# A minibinder on the helical face of HypA

The starting design was a 79-residue minibinder set against the hydrogenase maturation factor HypA from Rhodobacterales. All structures and binding effects described here were computed, and none was measured.

Target sequence: MHEMALAEAVVRIVTDKARSAGAERIVRVRLEIGALAHVEPAALSFAFEAVTPGSPAAGAALEIDRAPGRARCDTCASTVEIDRLGEACPVCGGVGLRVLSGDELRVKDMEVG

Starting binder sequence: QIPSDKYVEGEAFTEKIDGKTFLFAKLLDKDGNIEVMPPLVVPKKMLEEYPSLFESLDEMTPNQLYRFYKSLEKKIAAQ

Predicted starting complex, target first:
């Protein structure tokens, strides 16, 4: 549960991207959060609002999209969507799902003013 | 602006007293002054909305604690 630190990292990333684009103000940031990433969206939104004052992202809107977890079943070779680690395969009921994606956070895009 | 690294240490915790949850915090600045923040009565809905923030108080840096406290204070006052 590292939402304050994560928000600070997001602000650094988007500030660097804005500077590279020659912009001084960030109006909106859109994140994609994997379902398996152990991040509470409401807590991250609170943290973002708390850490942005005094930065180019002050007052910026934060939008968070969910990305589903995806995994490969070792038993039936299906690729499946999962919402949490440790689920059984929804196709065959087997254990041994190997995570392919949905375990990270990324900046999808941003809007500068 | 973002405050400089004014605070070198900080601690915060919650305690339930008579059915209300209080956030206690204090911060130590570079000059050795201790700032004891006024305790905040945290609404139950906020505890339920951001549980991971309240569970990670001891993982926050002093600057993060200060910003968390001030943002929470502002949101409570706006109710």
């Amino acid at each position: 549960m590292h939402e304050m630190a994560l928000a600070e990292a997001v602000v650094r990333i988007v500030t660097d991207k804005a500077r590279s684009a020659g912009a001084e103000r960030i109006v909106r940031v859109r994140l994609e959060i994997g379902a398996l990433a152990h991040v509470e969206p409401a807590a991250l939104s609170f943290a973002f609002e708390a850490v942005t004052p005094g930065s180019p992202a002050a007052g910026a809107a934060l939008e968070i999209d969910r990305a589903p977890g995806r995994a490969r079943c070792d038993t039936c070779a299906s690729t499946v969507e999962i919402d949490r680690l440790g689920e059984a395969c929804p196709v065959c009921g087997g254990v041994g799902l190997r995570v392919l994606s949905g375990d990270e956070l990324r900046v999808k895009d941003m809007e500068v003013g | 602006q973002i405050p400089s690294d004014k605070y070198v240490e900080g601690e915060a915790f919650t305690e339930k007293i008579d059915g209300k949850t209080f956030l206690f915090a204090k911060l130590l600045d570079k000059d050795g002054n201790i700032e004891v923040m006024p305790p905040l009565v945290v609404p139950k809905k906020m505890l339920e909305e951001y549980p991971s923030l309240f569970e990670s108080l001891d993982e926050m840096t002093p600057n993060q604690l200060y910003r968390f406290y001030k943002s929470l204070e502002k949101k409570i006052a706006a109710q």

The binder sat mainly on its second and third helices. Its Tyr50, Leu53, Phe68, Ser71, Leu72 and Lys75 gathered around the target's Phe46, while its Leu53, Met60 and Gln64 lay against the target's Met4. Binder Ser52, Gln64, Arg67 and Lys75 supplied polar links. Each step made replacements in the baseline, meaning the best design up to that point.

## The Phe46 patch and positions off the interface

The first step was L53G/S71R, and in silico its affinity fell far below the baseline's. Binder Leu53 had rested on the target's Met4, Ala43 and Phe46, and Ser71 on target Phe46 and Ala50. Neither new residue held a steady contact, and the binder sat differently. Glycine removes a nonpolar side chain and loosens a helix, while arginine adds bulk and charge, so either could have been responsible.

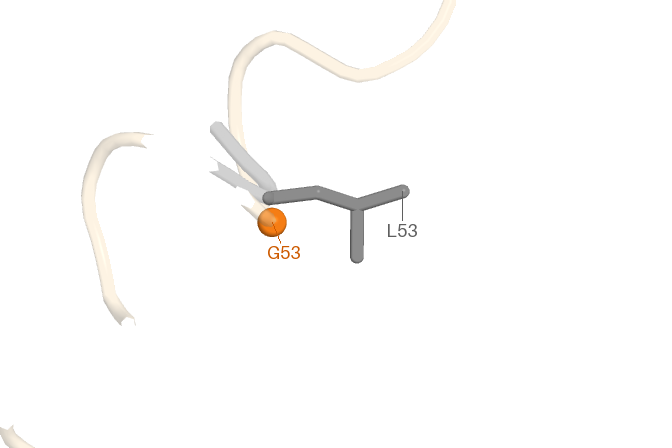
L53G with the old binder laid onto the new pose, the old side chain gray, the new residue orange, and no target residue (blue in close-ups) near enough to draw. The close-ups each come from a single predicted structure, whose polar contacts are dashed; a bond that most other predictions lack is treated as absent in the text.

With E55K/S71N, predicted binding strength rose, and the variant became the baseline. Binder position 55 had no steady contact in either form. Asn71 kept serine's neighbors, reached the target's Glu49, and hydrogen-bonded to both that residue and the backbone of target Phe46. The longer amide offered a plausible explanation, although the two replacements were not separated.

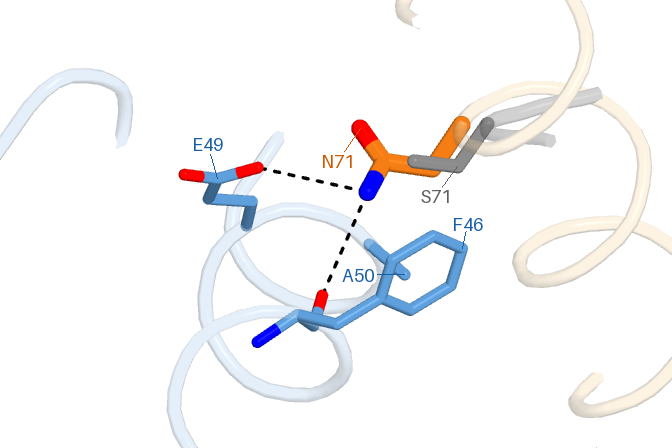
S71N beside target Phe46, Glu49 and Ala50.

Set against that baseline, F13K was modelled as a stronger binder and was carried forward. Position 13, on the binder's first strand, made no steady contact as phenylalanine or lysine, so the contacts did not explain the gain.

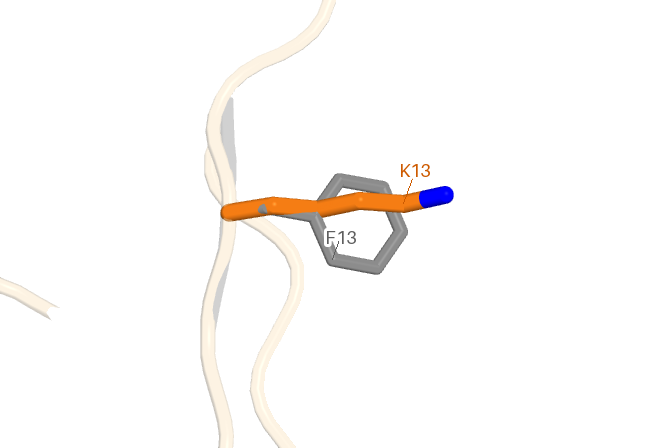
F13K, with no target residue close enough to draw.

## The second and third helices

With Y50V/L53Q/S56Y present, the binder's hold was expected to loosen sharply. No reliable pose emerged. Binder Tyr50 and Leu53 had both covered the target's Phe46, whereas Ser56 only grazed target Met1. Shrinking the ring and making the leucine polar probably undermined that nonpolar patch, though the bulky Tyr56 may also have mattered.

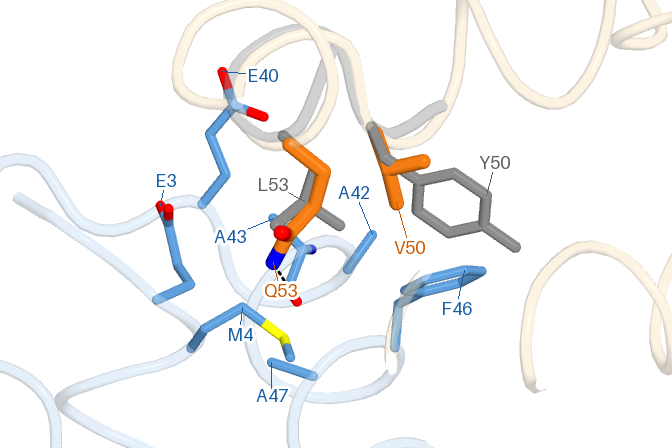
L53Q and Y50V near target Met4, Ala42, Ala43 and Phe46.

For S56P/Q64L/F68H, the prediction was a large decline in affinity, again without a dependable placement. Binder Gln64 had hydrogen-bonded to the target's Glu8, which a leucine side chain cannot do, and Phe68 had lain against target Phe46. Proline also tends to disrupt a helix, leaving several possible causes.

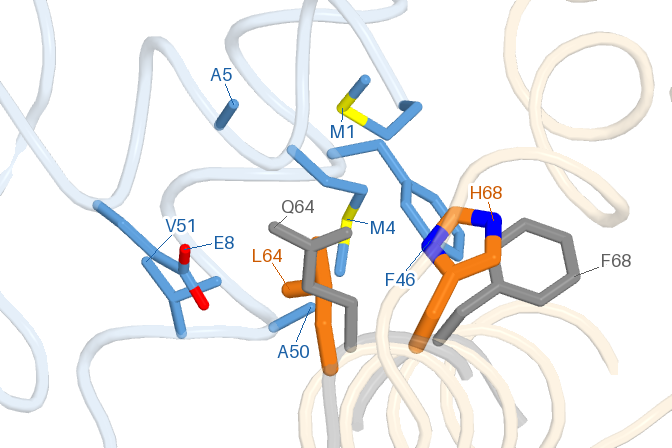
Q64L and F68H laid onto the earlier pose, near target Met4, Glu8 and Phe46.

The computed affinity of T61S/K70I was on par with the baseline, which stayed in place. Neither the loop position nor the third-helix position touched the target steadily, before or after, consistent with their indifference to these replacements.

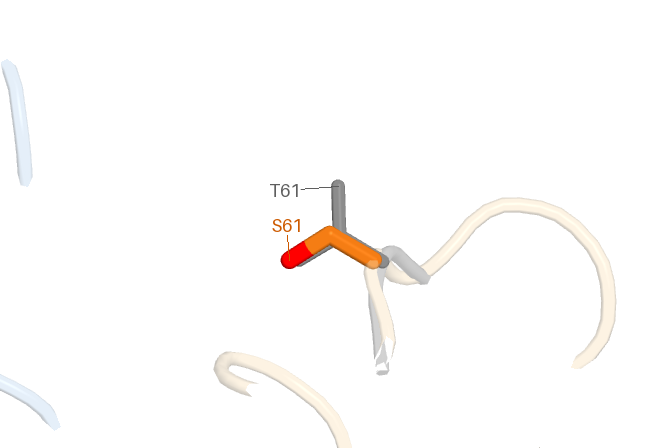
T61S, with no target residue within drawing distance.

Modelled binding strength for S52V/R67Y was far lower than for the baseline. Binder Ser52 had hydrogen-bonded to the target's Glu3 and Glu40, and Arg67 to the backbone of target Ala50, Val51 and Pro53. The new side chains still touched the target but made none of those bonds, and binder Pro51 left target Glu40. Simple contact apparently could not substitute for well-placed hydrogen-bond donors.

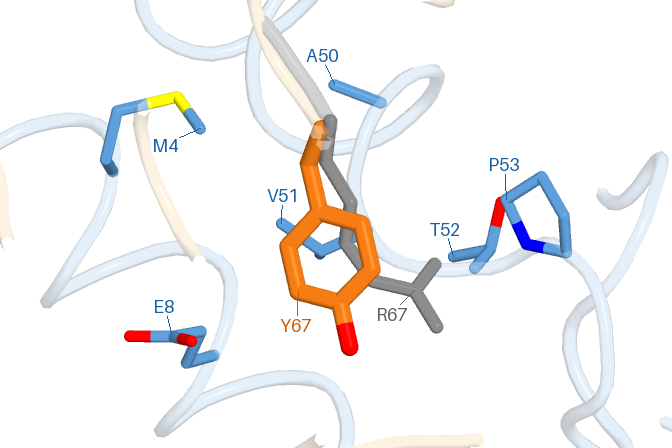
R67Y near target Ala50, Val51, Thr52 and Pro53.

The P51A/Q64L/N71F variant was predicted to be a much weaker binder, and its position on the target was uncertain. Binder Pro51 had leaned on target Glu40, while Gln64 and Asn71 had both provided hydrogen bonds. Their nonpolar successors could not supply these, and a rigid ring at 71 may have been too large, but no single cause was isolated.

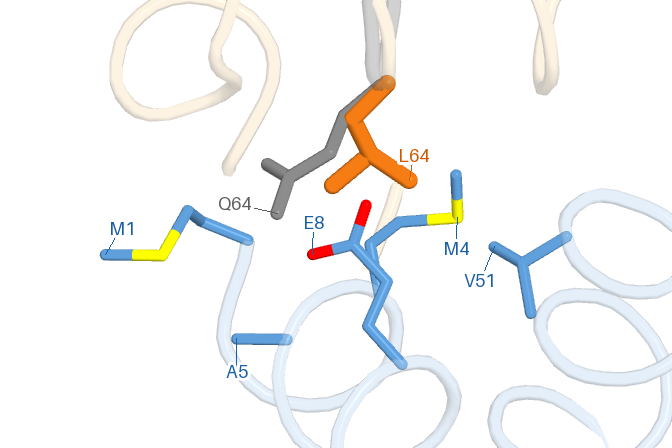
Q64L laid onto the earlier pose, near target Met4, Ala5 and Glu8.

With F68S alone, the predicted hold loosened greatly, and no convincing pose remained. Binder Phe68 had set its ring against the target's Phe46. Serine is too short and polar to cover that surface, and this single replacement pointed to the ring as a central support.

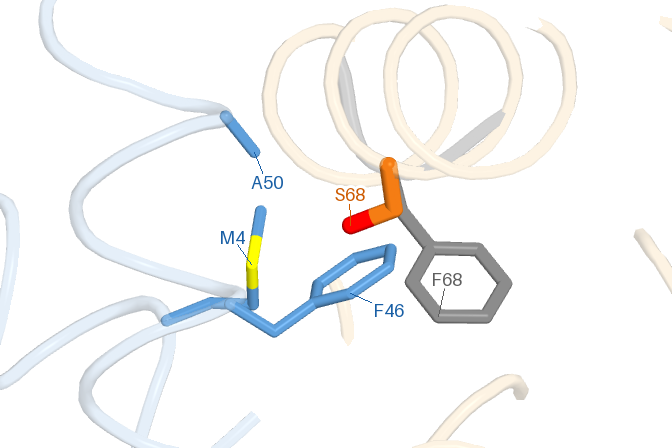
F68S laid onto the earlier pose, near target Met4, Phe46 and Ala50.

## The N-terminus and the acidic rim

For Q1W/S56D/N71L, predicted affinity improved, and all three replacements entered the baseline. Binder Gln1 had only brushed the target's Arg19, but Trp1 spread across target Glu8, Val11, Arg12, Thr15 and Ser55, and binder Pro3 joined it at Glu8. Leu71 kept asparagine's neighbors without its hydrogen bonds, which were therefore not indispensable. Asp56 brought like charge close to target Glu3. The broad tryptophan contact was a likely contributor, though not one tested alone.

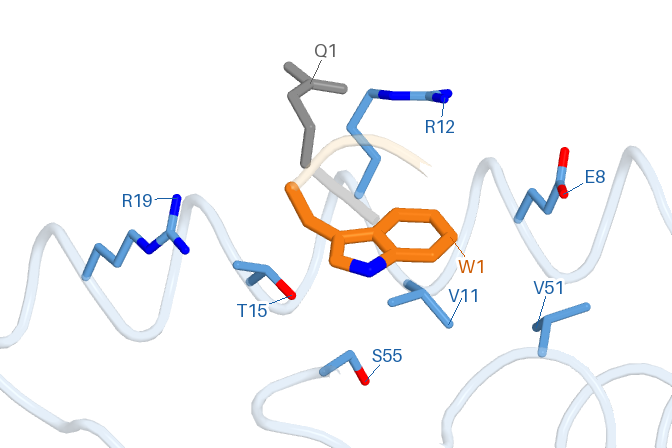
Q1W near target Glu8, Val11, Arg12, Thr15 and Ser55.

In silico, E49D/S52D lowered affinity relative to the new baseline. Binder position 49 remained marginal to the interface. Asp52 kept a backbone hydrogen bond to the target's Glu40 but traded the hydroxyl's bonds for negative charge beside target Glu3 and Glu40, suggesting repulsion. Farther away, binder Trp1, Pro3 and Lys75 also gave up some contact.

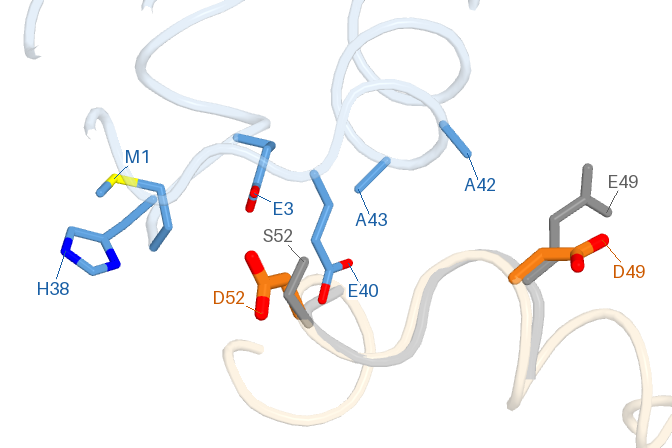
S52D and E49D near target Glu3, Glu40 and Ala42.

Computed binding strength for W1Q/Q64L/L71Q was also lower than for the baseline. Binder Gln1 abandoned the tryptophan's patch, and Pro3 came away from target Glu8. Leu64 still met target Met4 and Glu8 but lost the hydrogen bond. Gln71 gained one to target Glu49, evidently not enough to compensate. A pose survived here, so Q64L by itself probably did not account for the earlier uncertain placements.

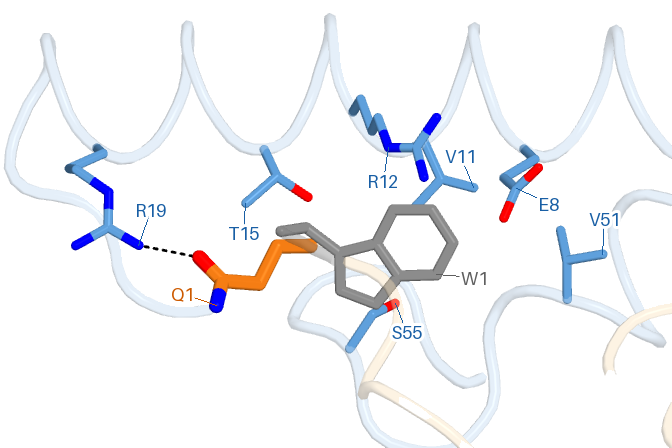
W1Q near target Glu8, Val11, Arg12, Thr15 and Arg19.

## The aromatic residues beside Phe46

Against the baseline, D56S/F68H was modelled as a far weaker binder. Ser56 removed the like-charge pairing with target Glu3. Binder Phe68 had by then spanned the target's Met4 and Phe46, but His68 reached only Phe46. The pose shifted, drawing binder Tyr50 off target Ala43 and Phe46, and Pro51 off target Glu40. Since earlier baselines had carried Ser56, the smaller, more polar ring was the likelier cause, in keeping with F68S.

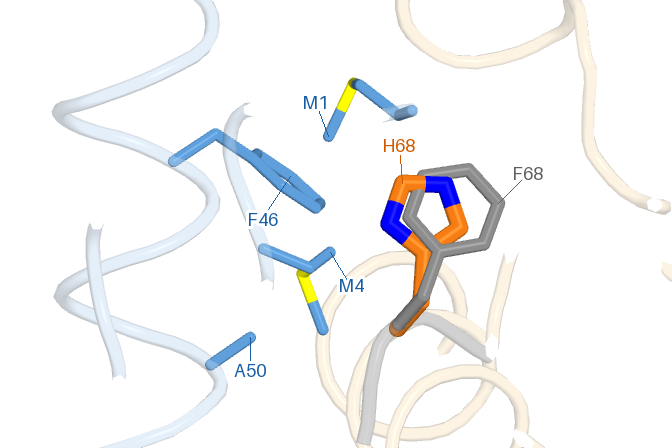
F68H near target Met4, Phe46 and Ala50.

With Y50N, the hold was expected to slacken markedly. Binder Tyr50, in the loop before the second helix, had covered the target's Ala42, Ala43 and Phe46, which asparagine merely skimmed. Binder Ser52 also lost its backbone bond and packing with target Glu40, and Phe68 left target Met4. The large ring thus seemed to seat its neighbors as well as cover a nonpolar surface.

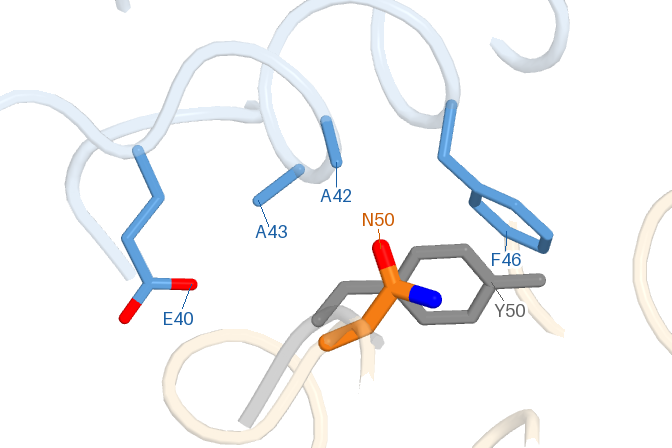
Y50N near target Glu40, Ala42, Ala43 and Phe46.

## The polar edges and the Met4 patch

For E59Q, predicted affinity showed no real departure from the baseline, and the replacement was not kept. Binder Glu59, on the second helix, had hydrogen-bonded to the target's His2. Glutamine stayed in contact without the bond, suggesting that this peripheral link added little.

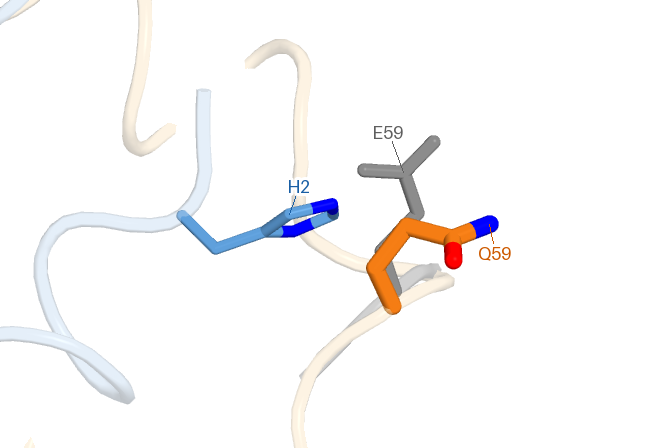
E59Q beside target His2.

The in silico affinity of S52A/K75S declined relative to the baseline. Binder Ala52 retained the backbone bond to the target's Glu40 but had no hydroxyl to offer target Glu3 or Glu40. Ser75 lost the lysine's salt bridge to target Glu49 and most of its contact with Phe46. Both replacements removed partners for acidic groups, and their shares could not be told apart.

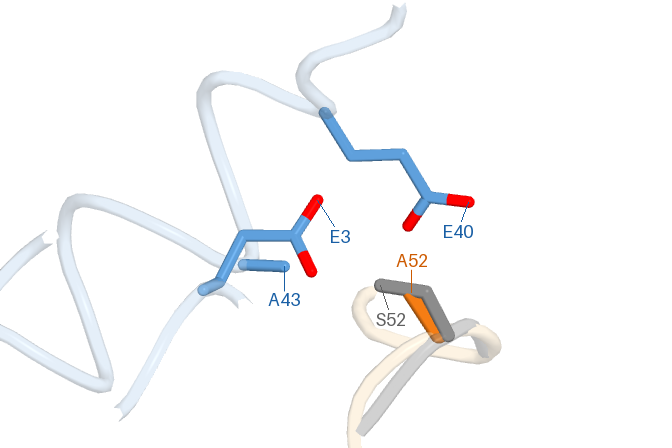
S52A near target Glu3, Glu40 and Ala43.

For L53I/R67N, modelled binding strength was lower than for the baseline. Binder Ile53 kept the target's Met4 but missed Ala43 and Phe46, suggesting that leucine's shape mattered along with its greasiness. Asn67 still touched target Ala50 but, being shorter than arginine, no longer bonded to the backbone of target Ala50 and Pro53. Either loss could have contributed.

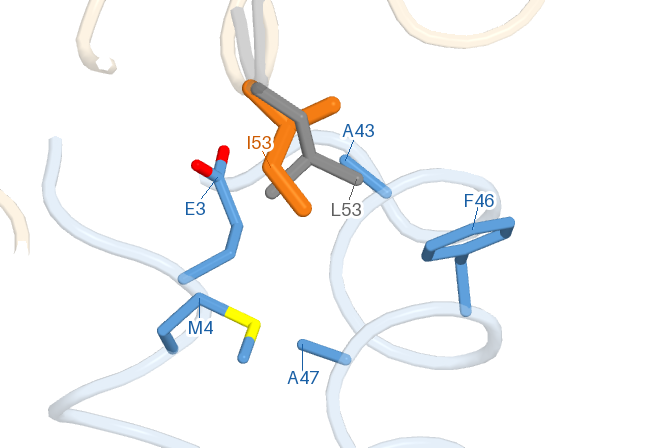
L53I near target Met4, Ala43 and Phe46.

The P51N/S52E/M60V variant was predicted to bind much more weakly than the baseline. Binder Asn51 lost hold of target Glu40, Glu52 exchanged serine's hydrogen bonds for like charge near target Glu3, and the short Val60 scarcely reached target Met4. Binder Tyr50 and Phe68 also lost some contact. Repulsion and thinner packing may have acted together.

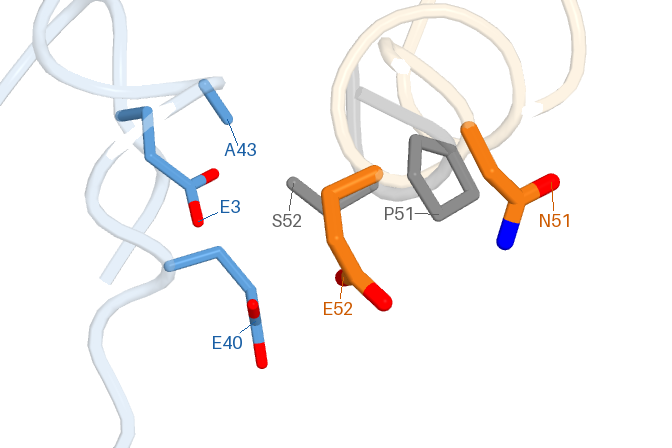
S52E and P51N near target Glu3, Glu40 and Ala43.

## What the predictions favored on HypA

The best design carried Q1W/F13K/E55K/S56D/S71L. It was predicted to bind far better than the start, with a confidently modelled interface.

Final binder sequence: WIPSDKYVEGEAKTEKIDGKTFLFAKLLDKDGNIEVMPPLVVPKKMLEEYPSLFKDLDEMTPNQLYRFYKLLEKKIAAQ

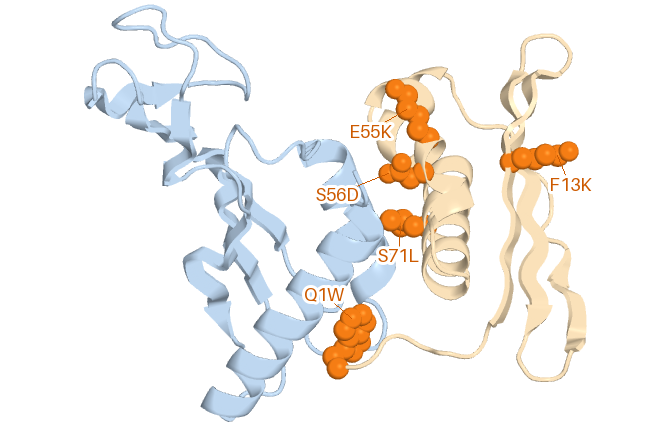
The final complex, with the target pale blue, the binder pale orange, and side chains that differ from the start as orange spheres.

The predictions favored nonpolar cover over the target's Phe46 and Met4. The clearest evidence supported aromatic rings at binder positions 50 and 68, where single small polar replacements were very costly. Combined replacements also supported leucine at 53, leucine or asparagine at 71, and tryptophan at 1 to extend the interface toward target Val11 and Thr15.

Around that core, the favored designs offered donors to the target's acids and exposed backbone: binder Ser52 to Glu3 and Glu40, Gln64 to Glu8, Lys75 to Glu49, and Arg67 to the backbone near Ala50. They also retained binder Pro51 and Met60, although none of these positions was varied alone. The predictions argued against shrinking the core side chains, stripping those donors, or placing an acid at binder position 52 between the target's glutamates.